The target is a bacterial HTH marR-type domain-containing protein.

Target sequence: MLQDAQDFLALWKDLINRVVFLEKRYVFCYEDLRLHPSELHVLLAIHNEPEANATRLAARLGVTKGAVSQALKRLEGKGVIIKSVDPSQKNEVTVLFTTVGRRAVESFLTQRSVARQRFHKHLSSLSETEKETLRRFLEEATSFLPLGK

Starting nanobody, numbered sequentially along the chain: DVQLVESGGGLVQPGGSLRLSCAYSGSGADFYSVDWYRQAPGKERELVAGIRVFYRRYADSTNYADSVKGRFTISRDSAKNTVYLQMNSLKPEDTAVYYCNALAVIGRSGRRYWGQGTQVTVSS

This is the structural model for those sequences.
Amino acid sequence: MLQDAQDFLALWKDLINRVVFLEKRYVFCYEDLRLHPSELHVLLAIHNEPEANATRLAARLGVTKGAVSQALKRLEGKGVIIKSVDPSQKNEVTVLFTTVGRRAVESFLTQRSVARQRFHKHLSSLSETEKETLRRFLEEATSFLPLGK
Amino acid sequence: DVQLVESGGGLVQPGGSLRLSCAYSGSGADFYSVDWYRQAPGKERELVAGIRVFYRRYADSTNYADSVKGRFTISRDSAKNTVYLQMNSLKPEDTAVYYCNALAVIGRSGRRYWGQGTQVTVSS
């Protein structure tokens, strides 16, 4: 029992470390574009919204407006987005996809959908009792973690 | 090539109604917004109404000039690539040439495109 708990905590720690590593190292490539996770998060927020400004993007992503502005500048420099002044709104700048930027986001979403489908297939092969056991484990394991860390 | 075709203009009495249409098309173009502008004789072209047409979960985001709020309604039919301007309670000061304008992206270039205009005349 105590040794089994240590084994599960080690597996959990290894999973978390891998996620953190991927957030720091992952690069999505589409044609000549190389997109890092911070850029991808911004692009996905734009994809899901009417032409959002930097303030709205920051609120949705839970990051600073400065962080959004930096990501947008990199994306503009890569030819993924362009900025447009909305003539019908208080001269607010809106963000639009270039054709290649839209296709890159769609390609990423397609790849993510494939991976999510594989995960769902694995989960559906489990009994309801096994899924409930996993659910309870994840909920309890999360309670061990400090808030904000 | 991007093309905008306006229709539906005409002569109408004060208090009457008209419905303008703007059909937009273009091979390889992503359309983001379609706006209606108007230009009365001797005046500058002014924004009347606009609508977001880029595909997304929140279908339509619209806006209106103060002078037409409550009287004009902009809408779209995405299956037909057409934007409509329903103009009710028309006044003589609404007399103008009405132009469709679209923001579209081809490749890495975003541009605004204009239609040829359709005349609306409100007089008794």
């Amino acid at each position: 029992m105590l040794q089994d708990a240590q084994d599960f905590l080690a597996l959990w720690k290894d999973l978390i470390n891998r996620v953190v590593f991927l957030e720091k190292r992952y690069v999505f490539c589409y044609e000549d574009l190389r997109l890092h996770p911070s850029e991808l998060h911004v692009l996905l927020a734009i994809h899901n919204e009417p032409e959002a400004n930097a303030t709205r993007l920051a609120a949705r992503l839970g990051v600073t407006k400065g962080a959004v502005s930096q990501a947008l500048k990199r994306l503009e420099g890569k030819g993924v987005i362009i900025k447009s002044v909305d003539p019908s709104q208080k001269n607010e700048v809106t963000v639009l996809f270039t054709t290649v930027g839209r296709r890159a986001v769609e390609s990423f979403l397609t790849q993510r959908s494939v991976a999510r489908q594989r995960f769902h297939k694995h989960l559906s092969s489990l009994s309801e009792t096994e899924k409930e056991t996993l659910r309870r484990f994840l909920e309890e394991a999360t309670s061990f973690l400090p808030l904000g860390k | 090539d991007v093309q905008l075709v306006e229709s539906g203009g005409g002569l109408v009495q004060p208090g009457g109604s008209l419905r303008l249409s703007c059909a937009y098309s273009g091979s390889g173009a992503d359309f983001y917004s379609v706006d209606w502008y108007r230009q009365a004789p001797g005046k500058e072209r002014e924004l009347v109404a606009g609508i977001r047409v880029f595909y997304r979960r929140y279908a339509d985001s619209t806006n209106y000039a103060d002078s037409v709020k409550g009287r004009f309604t902009i809408s779209r039919d995405s299956a037909k690539n057409t934007v409509y301007l329903q103009m009710n309670s028309l006044k003589p000061e609404d007399t103008a040439v009405y132009y469709c304008n679209a923001l579209a992206v081809i490749g890495r270039s975003g541009r605004r495109y204009w239609g040829q205009g359709t005349q609306v005349t409100v007089s008794s």

All structures and outcomes described here are computed predictions, not measurements.

Tighter or looser binding after Y55F and G110A?

Prediction: Tighter. The starting nanobody has no reliable placement on the target, whereas this variant settles into one. Its Phe55, in CDR2, makes no lasting contact, and its Ala110, in CDR3, only grazes target Ile82 and Leu96. The contacts do not explain the gain, and neither mutation can be credited alone. This variant becomes the baseline.

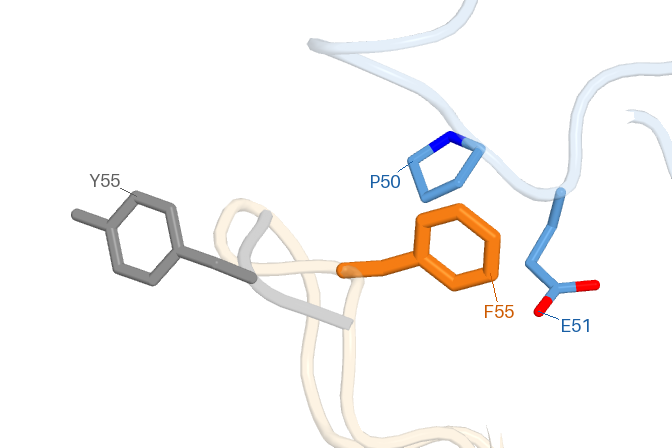
Y55F near target Pro50 and Glu51, with the old binder laid onto the new pose, the old side chain gray, the new one orange and target residues blue. Each close-up shows one of several predicted models, with close polar atoms joined by dashes; the text follows the consensus of the predictions, so the two can differ.

F54N: keep or toss, binding-wise?

Prediction: Toss; binding worsens. In CDR2, the binder's Phe54 rests against target Phe97 and Arg102, while asparagine only brushes target Pro50. Binder Arg52 also loses a salt bridge to target Glu51, and new packing against target His47 and Ile82 does not compensate. An aromatic ring probably suits the flat faces of phenylalanine and arginine better than a small amide does.

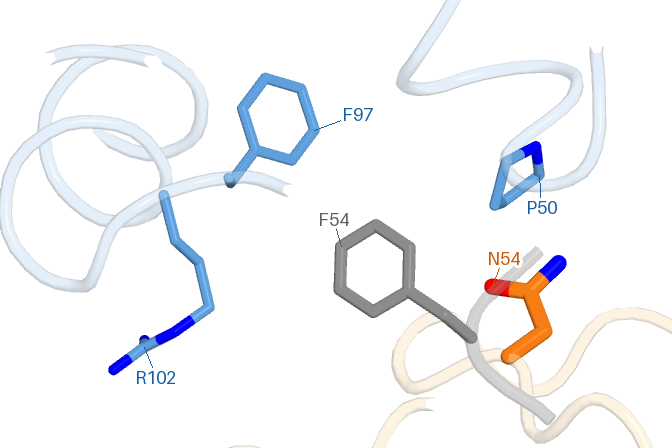
F54N with target Pro50, Phe97 and Arg102.

Does R57K favour binding or disfavour it?

Prediction: Neither, it seems. The binder's Arg57, in CDR2, hydrogen-bonds to target Asn48, while lysine finds no regular partner. That bond appears dispensable. The baseline stands.

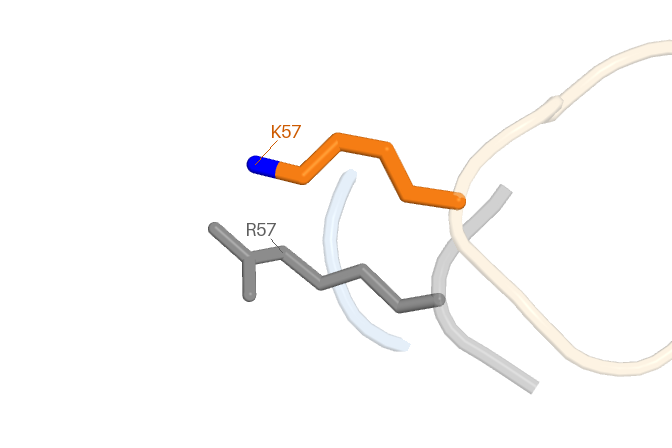
R57K, with the old binder laid onto the new pose and no target residue close enough to draw.

Tighter or looser binding after R56K?

Prediction: Neither, really. Arginine and lysine alike stay out of sustained contact at this CDR2 position, and the charge is unchanged. Binder Ala110 settles against target Ile82 without evident benefit, so Arg56 stays.

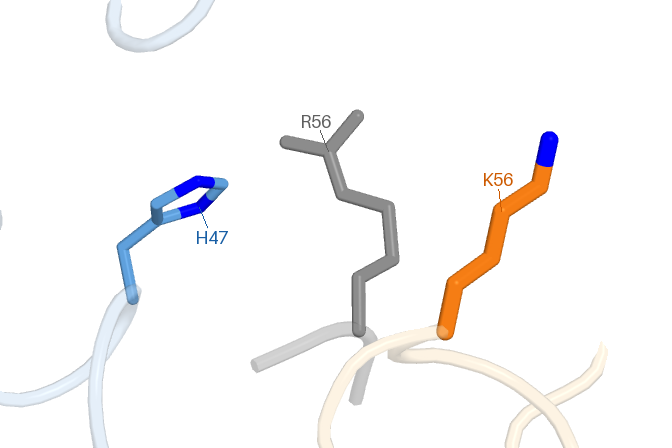
R56K beside target His47.

D30S: keep or toss, binding-wise?

Prediction: Toss; binding worsens sharply. The binder's Asp30, in CDR1, lies against target Arg102 and forms a salt bridge with it. With serine, short and uncharged, the nanobody can no longer be placed with confidence. The charge pair probably helps anchor it.

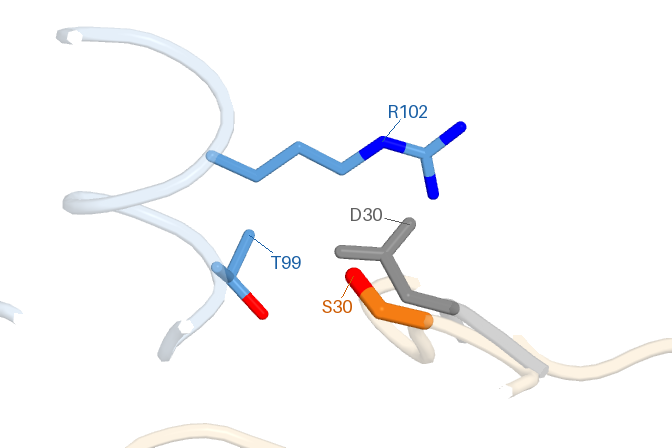
D30S with target Thr99 and Arg102.

Does Y32F favour binding or disfavour it?

Prediction: Disfavours it, strongly. The binder's Tyr32, in CDR1, leans on target Leu96 and hydrogen-bonds to the backbone of target Phe97. Phenylalanine keeps the ring but lacks the hydroxyl, and no dependable pose remains. This suggests that the hydroxyl's bond is central to the fit.

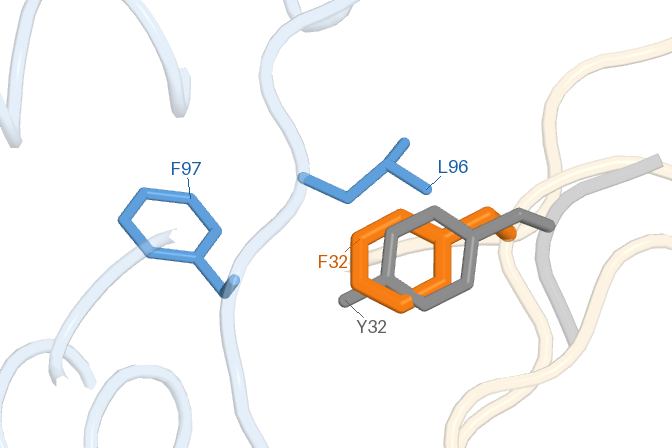
Y32F with target Leu96 and Phe97.

Tighter or looser binding after F54R and R112Q?

Prediction: Looser. In the baseline, binder Phe54 meets target Phe97 and Arg102, while binder Arg112, in CDR3, touches target Pro87 and forms a salt bridge with target Asp86. The variant's pose is uncertain. Arginine at 54 could repel target Arg102, and glutamine at 112 cannot form a salt bridge, but this variant does not separate the two effects. It is dropped.

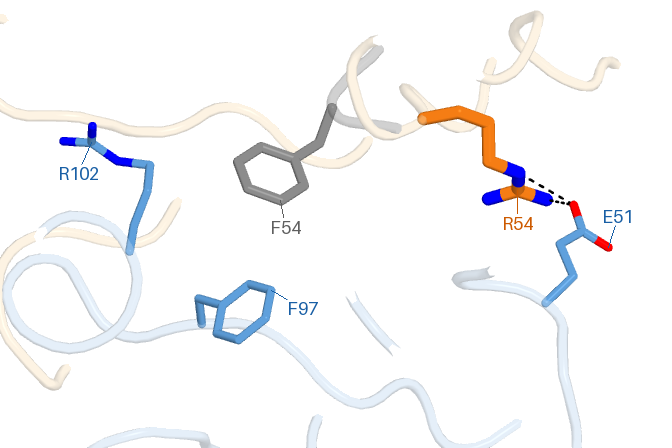
F54R with target Glu51, Phe97 and Arg102.

D35T: keep or toss, binding-wise?

Prediction: Keep; binding improves. The binder's Asp35, in CDR1, sits close to target Asp86, one negative charge beside another. Threonine removes that likely repulsion and hydrogen-bonds to the backbone of target Ser88. Binder Leu47 lets go of Ser88, but binder Arg52 and Ser61 now engage target Gln89, and binder Asn63 reaches target Lys90. A neutral side chain seems to let this target loop sit more snugly. This is the new baseline.

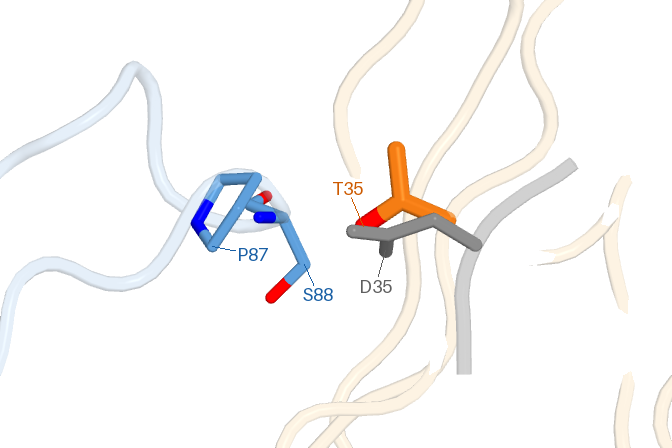
D35T with target Pro87 and Ser88.

Do V53I and F55Y favour binding or disfavour it?

Prediction: They disfavour it. At binder position 53, in CDR2, neither valine nor isoleucine holds a contact. Binder Phe55 by now nestles among target His47, Pro50 and Phe97, whereas tyrosine only skims His47. Binder Phe54 shifts from target Phe97 to Pro50 and Glu51, and binder Ser33 and Thr35 lose their hydrogen bonds to the target. The added hydroxyl may fit this largely nonpolar patch poorly, though V53I could also reshape the loop. Neither mutation is kept.

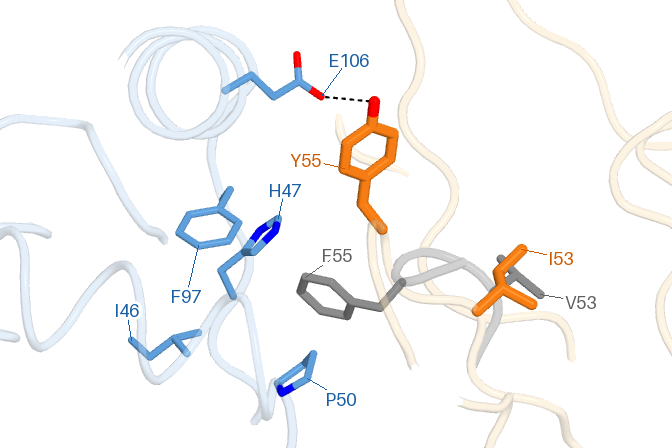
F55Y and V53I with target Ile46, His47, Pro50, Phe97 and Glu106.

Tighter or looser binding after I51L and R52L?

Prediction: Looser. In CDR2, binder position 51 just grazes target Ser88 with either side chain. Binder Arg52 forms a salt bridge with target Asp86, hydrogen-bonds to Thr94 and lies along Gln89; leucine keeps only the Gln89 contact. Binder Thr35 and Ser61 also lose hydrogen bonds to that target loop. The missing polar contacts are the likeliest cause, although I51L may contribute. The baseline is unchanged.

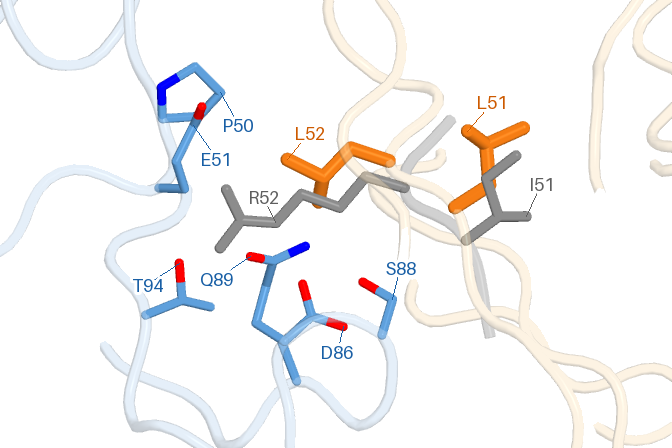
R52L and I51L with target residues including Asp86, Ser88, Gln89 and Thr94.

D30Y with R108Q: keep or toss, binding-wise?

Prediction: Toss; binding worsens. Tyrosine at binder position 30 lies against target Thr99 and Arg102 but gives up aspartate's salt bridge. In CDR3, position 108 touches target Thr98 as either arginine or glutamine. Binder Phe55 also slips off target Pro50 and Phe97. Together with D30S, this hints that position 30 needs its negative charge, though R108Q is not ruled out.

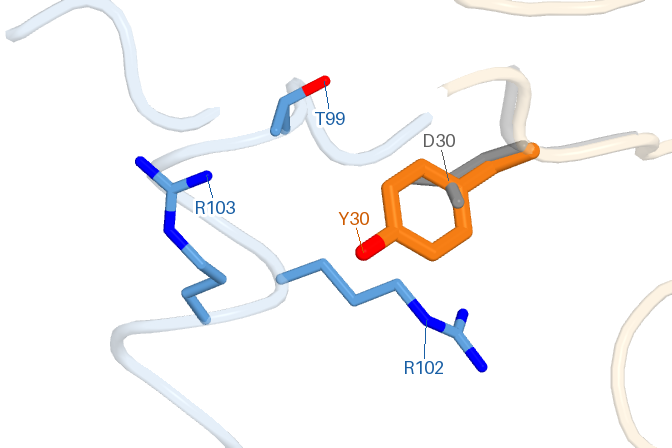
D30Y with target Thr99, Arg102 and Arg103.

Do R52L and S109M favour binding or disfavour it?

Prediction: They disfavour it, heavily. Leucine again cannot supply binder Arg52's bonds to target Asp86 and Thr94, and bulky methionine replaces a CDR3 serine that only brushes target Ile82. No trustworthy pose emerges. Both R52L variants fare poorly, which points to the arginine, but the steeper fall here may involve Met109. Both mutations are discarded.

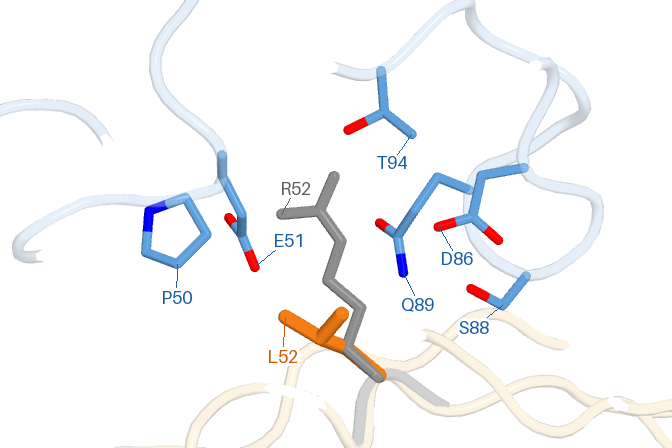
R52L, with the variant laid onto the earlier design's pose, near target residues including Asp86, Gln89 and Thr94.

Tighter or looser binding after Y58M?

Prediction: Neither, really. The binder's Tyr58, in CDR2, touches target His47, Asn48 and Pro50 and hydrogen-bonds to the backbone of His47 and Asn48. Methionine retains none of this, and binder Thr35 loses its bond to target Ser88. The contacts do not explain why these losses cost so little. Tyr58 remains in the baseline.

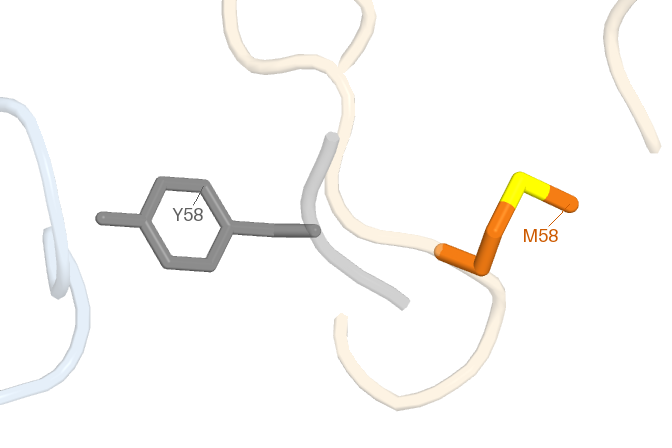
Y58M, with the old binder laid onto the new pose and no target residue close enough to draw.

R112Q: keep or toss, binding-wise?

Prediction: Keep; binding improves. In the current baseline, binder Arg112 touches target Pro87 but no longer pairs with target Asp86, so there is no salt bridge to lose. Glutamine preserves the Pro87 contact, and binder Thr35 gains packing against target Ser88, perhaps because the smaller, neutral side chain lets the loop settle. This casts suspicion on F54R in the earlier pairing, although that variant still had Asp35. R112Q joins the baseline.

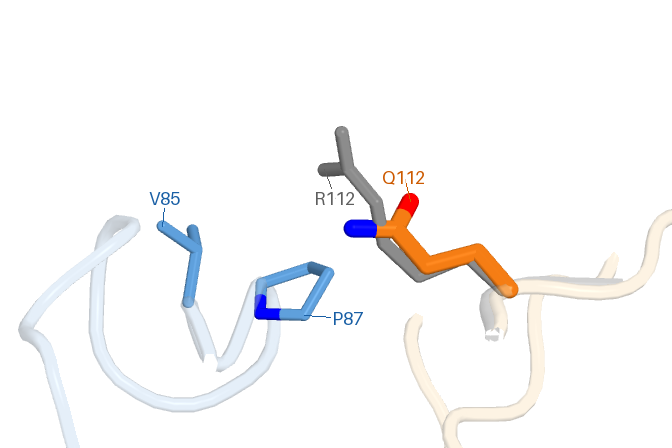
R112Q with target Val85 and Pro87.

Does Y32L favour binding or disfavour it?

Prediction: Disfavours it, by a wide margin. Leucine at binder position 32 still reaches target Leu96 but cannot make tyrosine's hydrogen bond to the backbone of target Phe97. Binder Leu103 also loses its hold on Leu96. As with Y32F, nonpolar bulk alone appears insufficient, so Tyr32 stays.

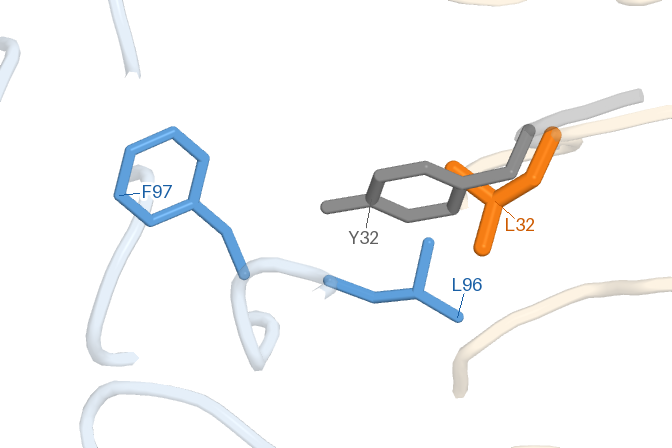
Y32L with target Leu96 and Phe97.

Tighter or looser binding after R56W and I106S?

Prediction: Neither, really. Tryptophan at binder position 56 finds no stable partner, just like arginine. In CDR3, position 106 only skims target Thr99 as either isoleucine or serine. Both side chains seem peripheral, and neither mutation is adopted.

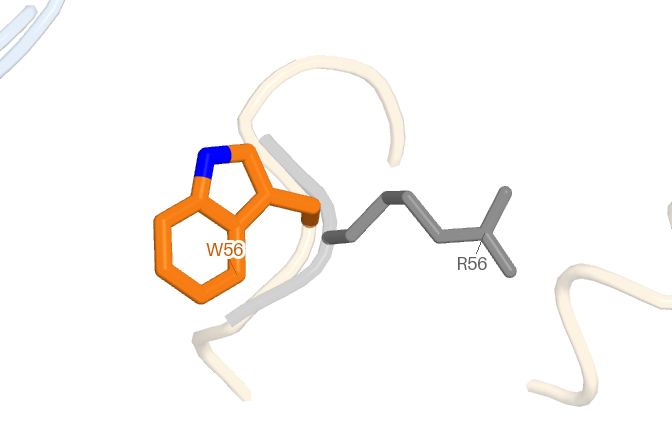
R56W, with no target residue close enough to draw.

The best design overall carries Y55F, G110A, D35T and R112Q. It is predicted to bind far better than the start, with moderate confidence in its interface.

Final sequence: DVQLVESGGGLVQPGGSLRLSCAYSGSGADFYSVTWYRQAPGKERELVAGIRVFFRRYADSTNYADSVKGRFTISRDSAKNTVYLQMNSLKPEDTAVYYCNALAVIGRSARQYWGQGTQVTVSS

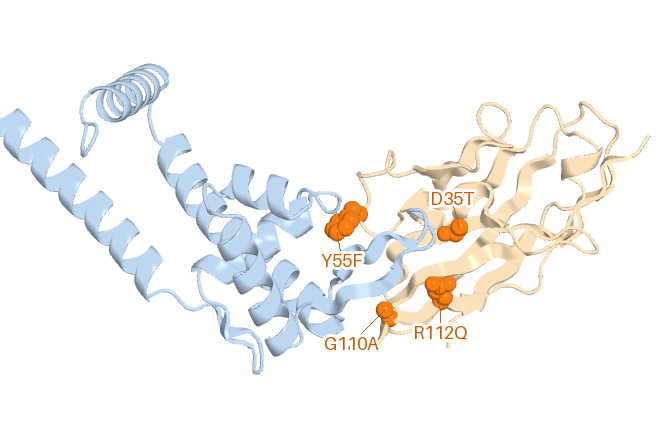
The whole final complex, with the target pale blue, the binder pale orange and side chains that differ from the start as orange spheres.

For this target, the predictions favour a binder that surrounds the surface near Leu96, Phe97 and Arg102. They call for an acidic side chain at binder position 30 to pair with target Arg102, and tyrosine at 32 to cover target Leu96 while bonding to the Phe97 backbone. Phenylalanine suits 54, against target Phe97 and Arg102, and probably 55, against target His47, Pro50 and Phe97. In CDR3, Leu103 and Val105 add nonpolar contact with target Leu96, and the Gly107 backbone bonds to target Thr99, though these binder positions are untested.

At the target loop from Asp86 to Lys90, the predictions favour arginine at binder position 52 to pair with Asp86, a small neutral polar residue such as threonine at 35, and, alongside that threonine, glutamine at 112. Binder positions 56, 57, 58 and 106 tolerate the substitutions tried. The changes to avoid are placing a negative charge beside target Asp86, removing the hydroxyl of binder Tyr32, losing the ring of binder Phe54, and giving up the salt bridges of binder Asp30 or, most likely, Arg52.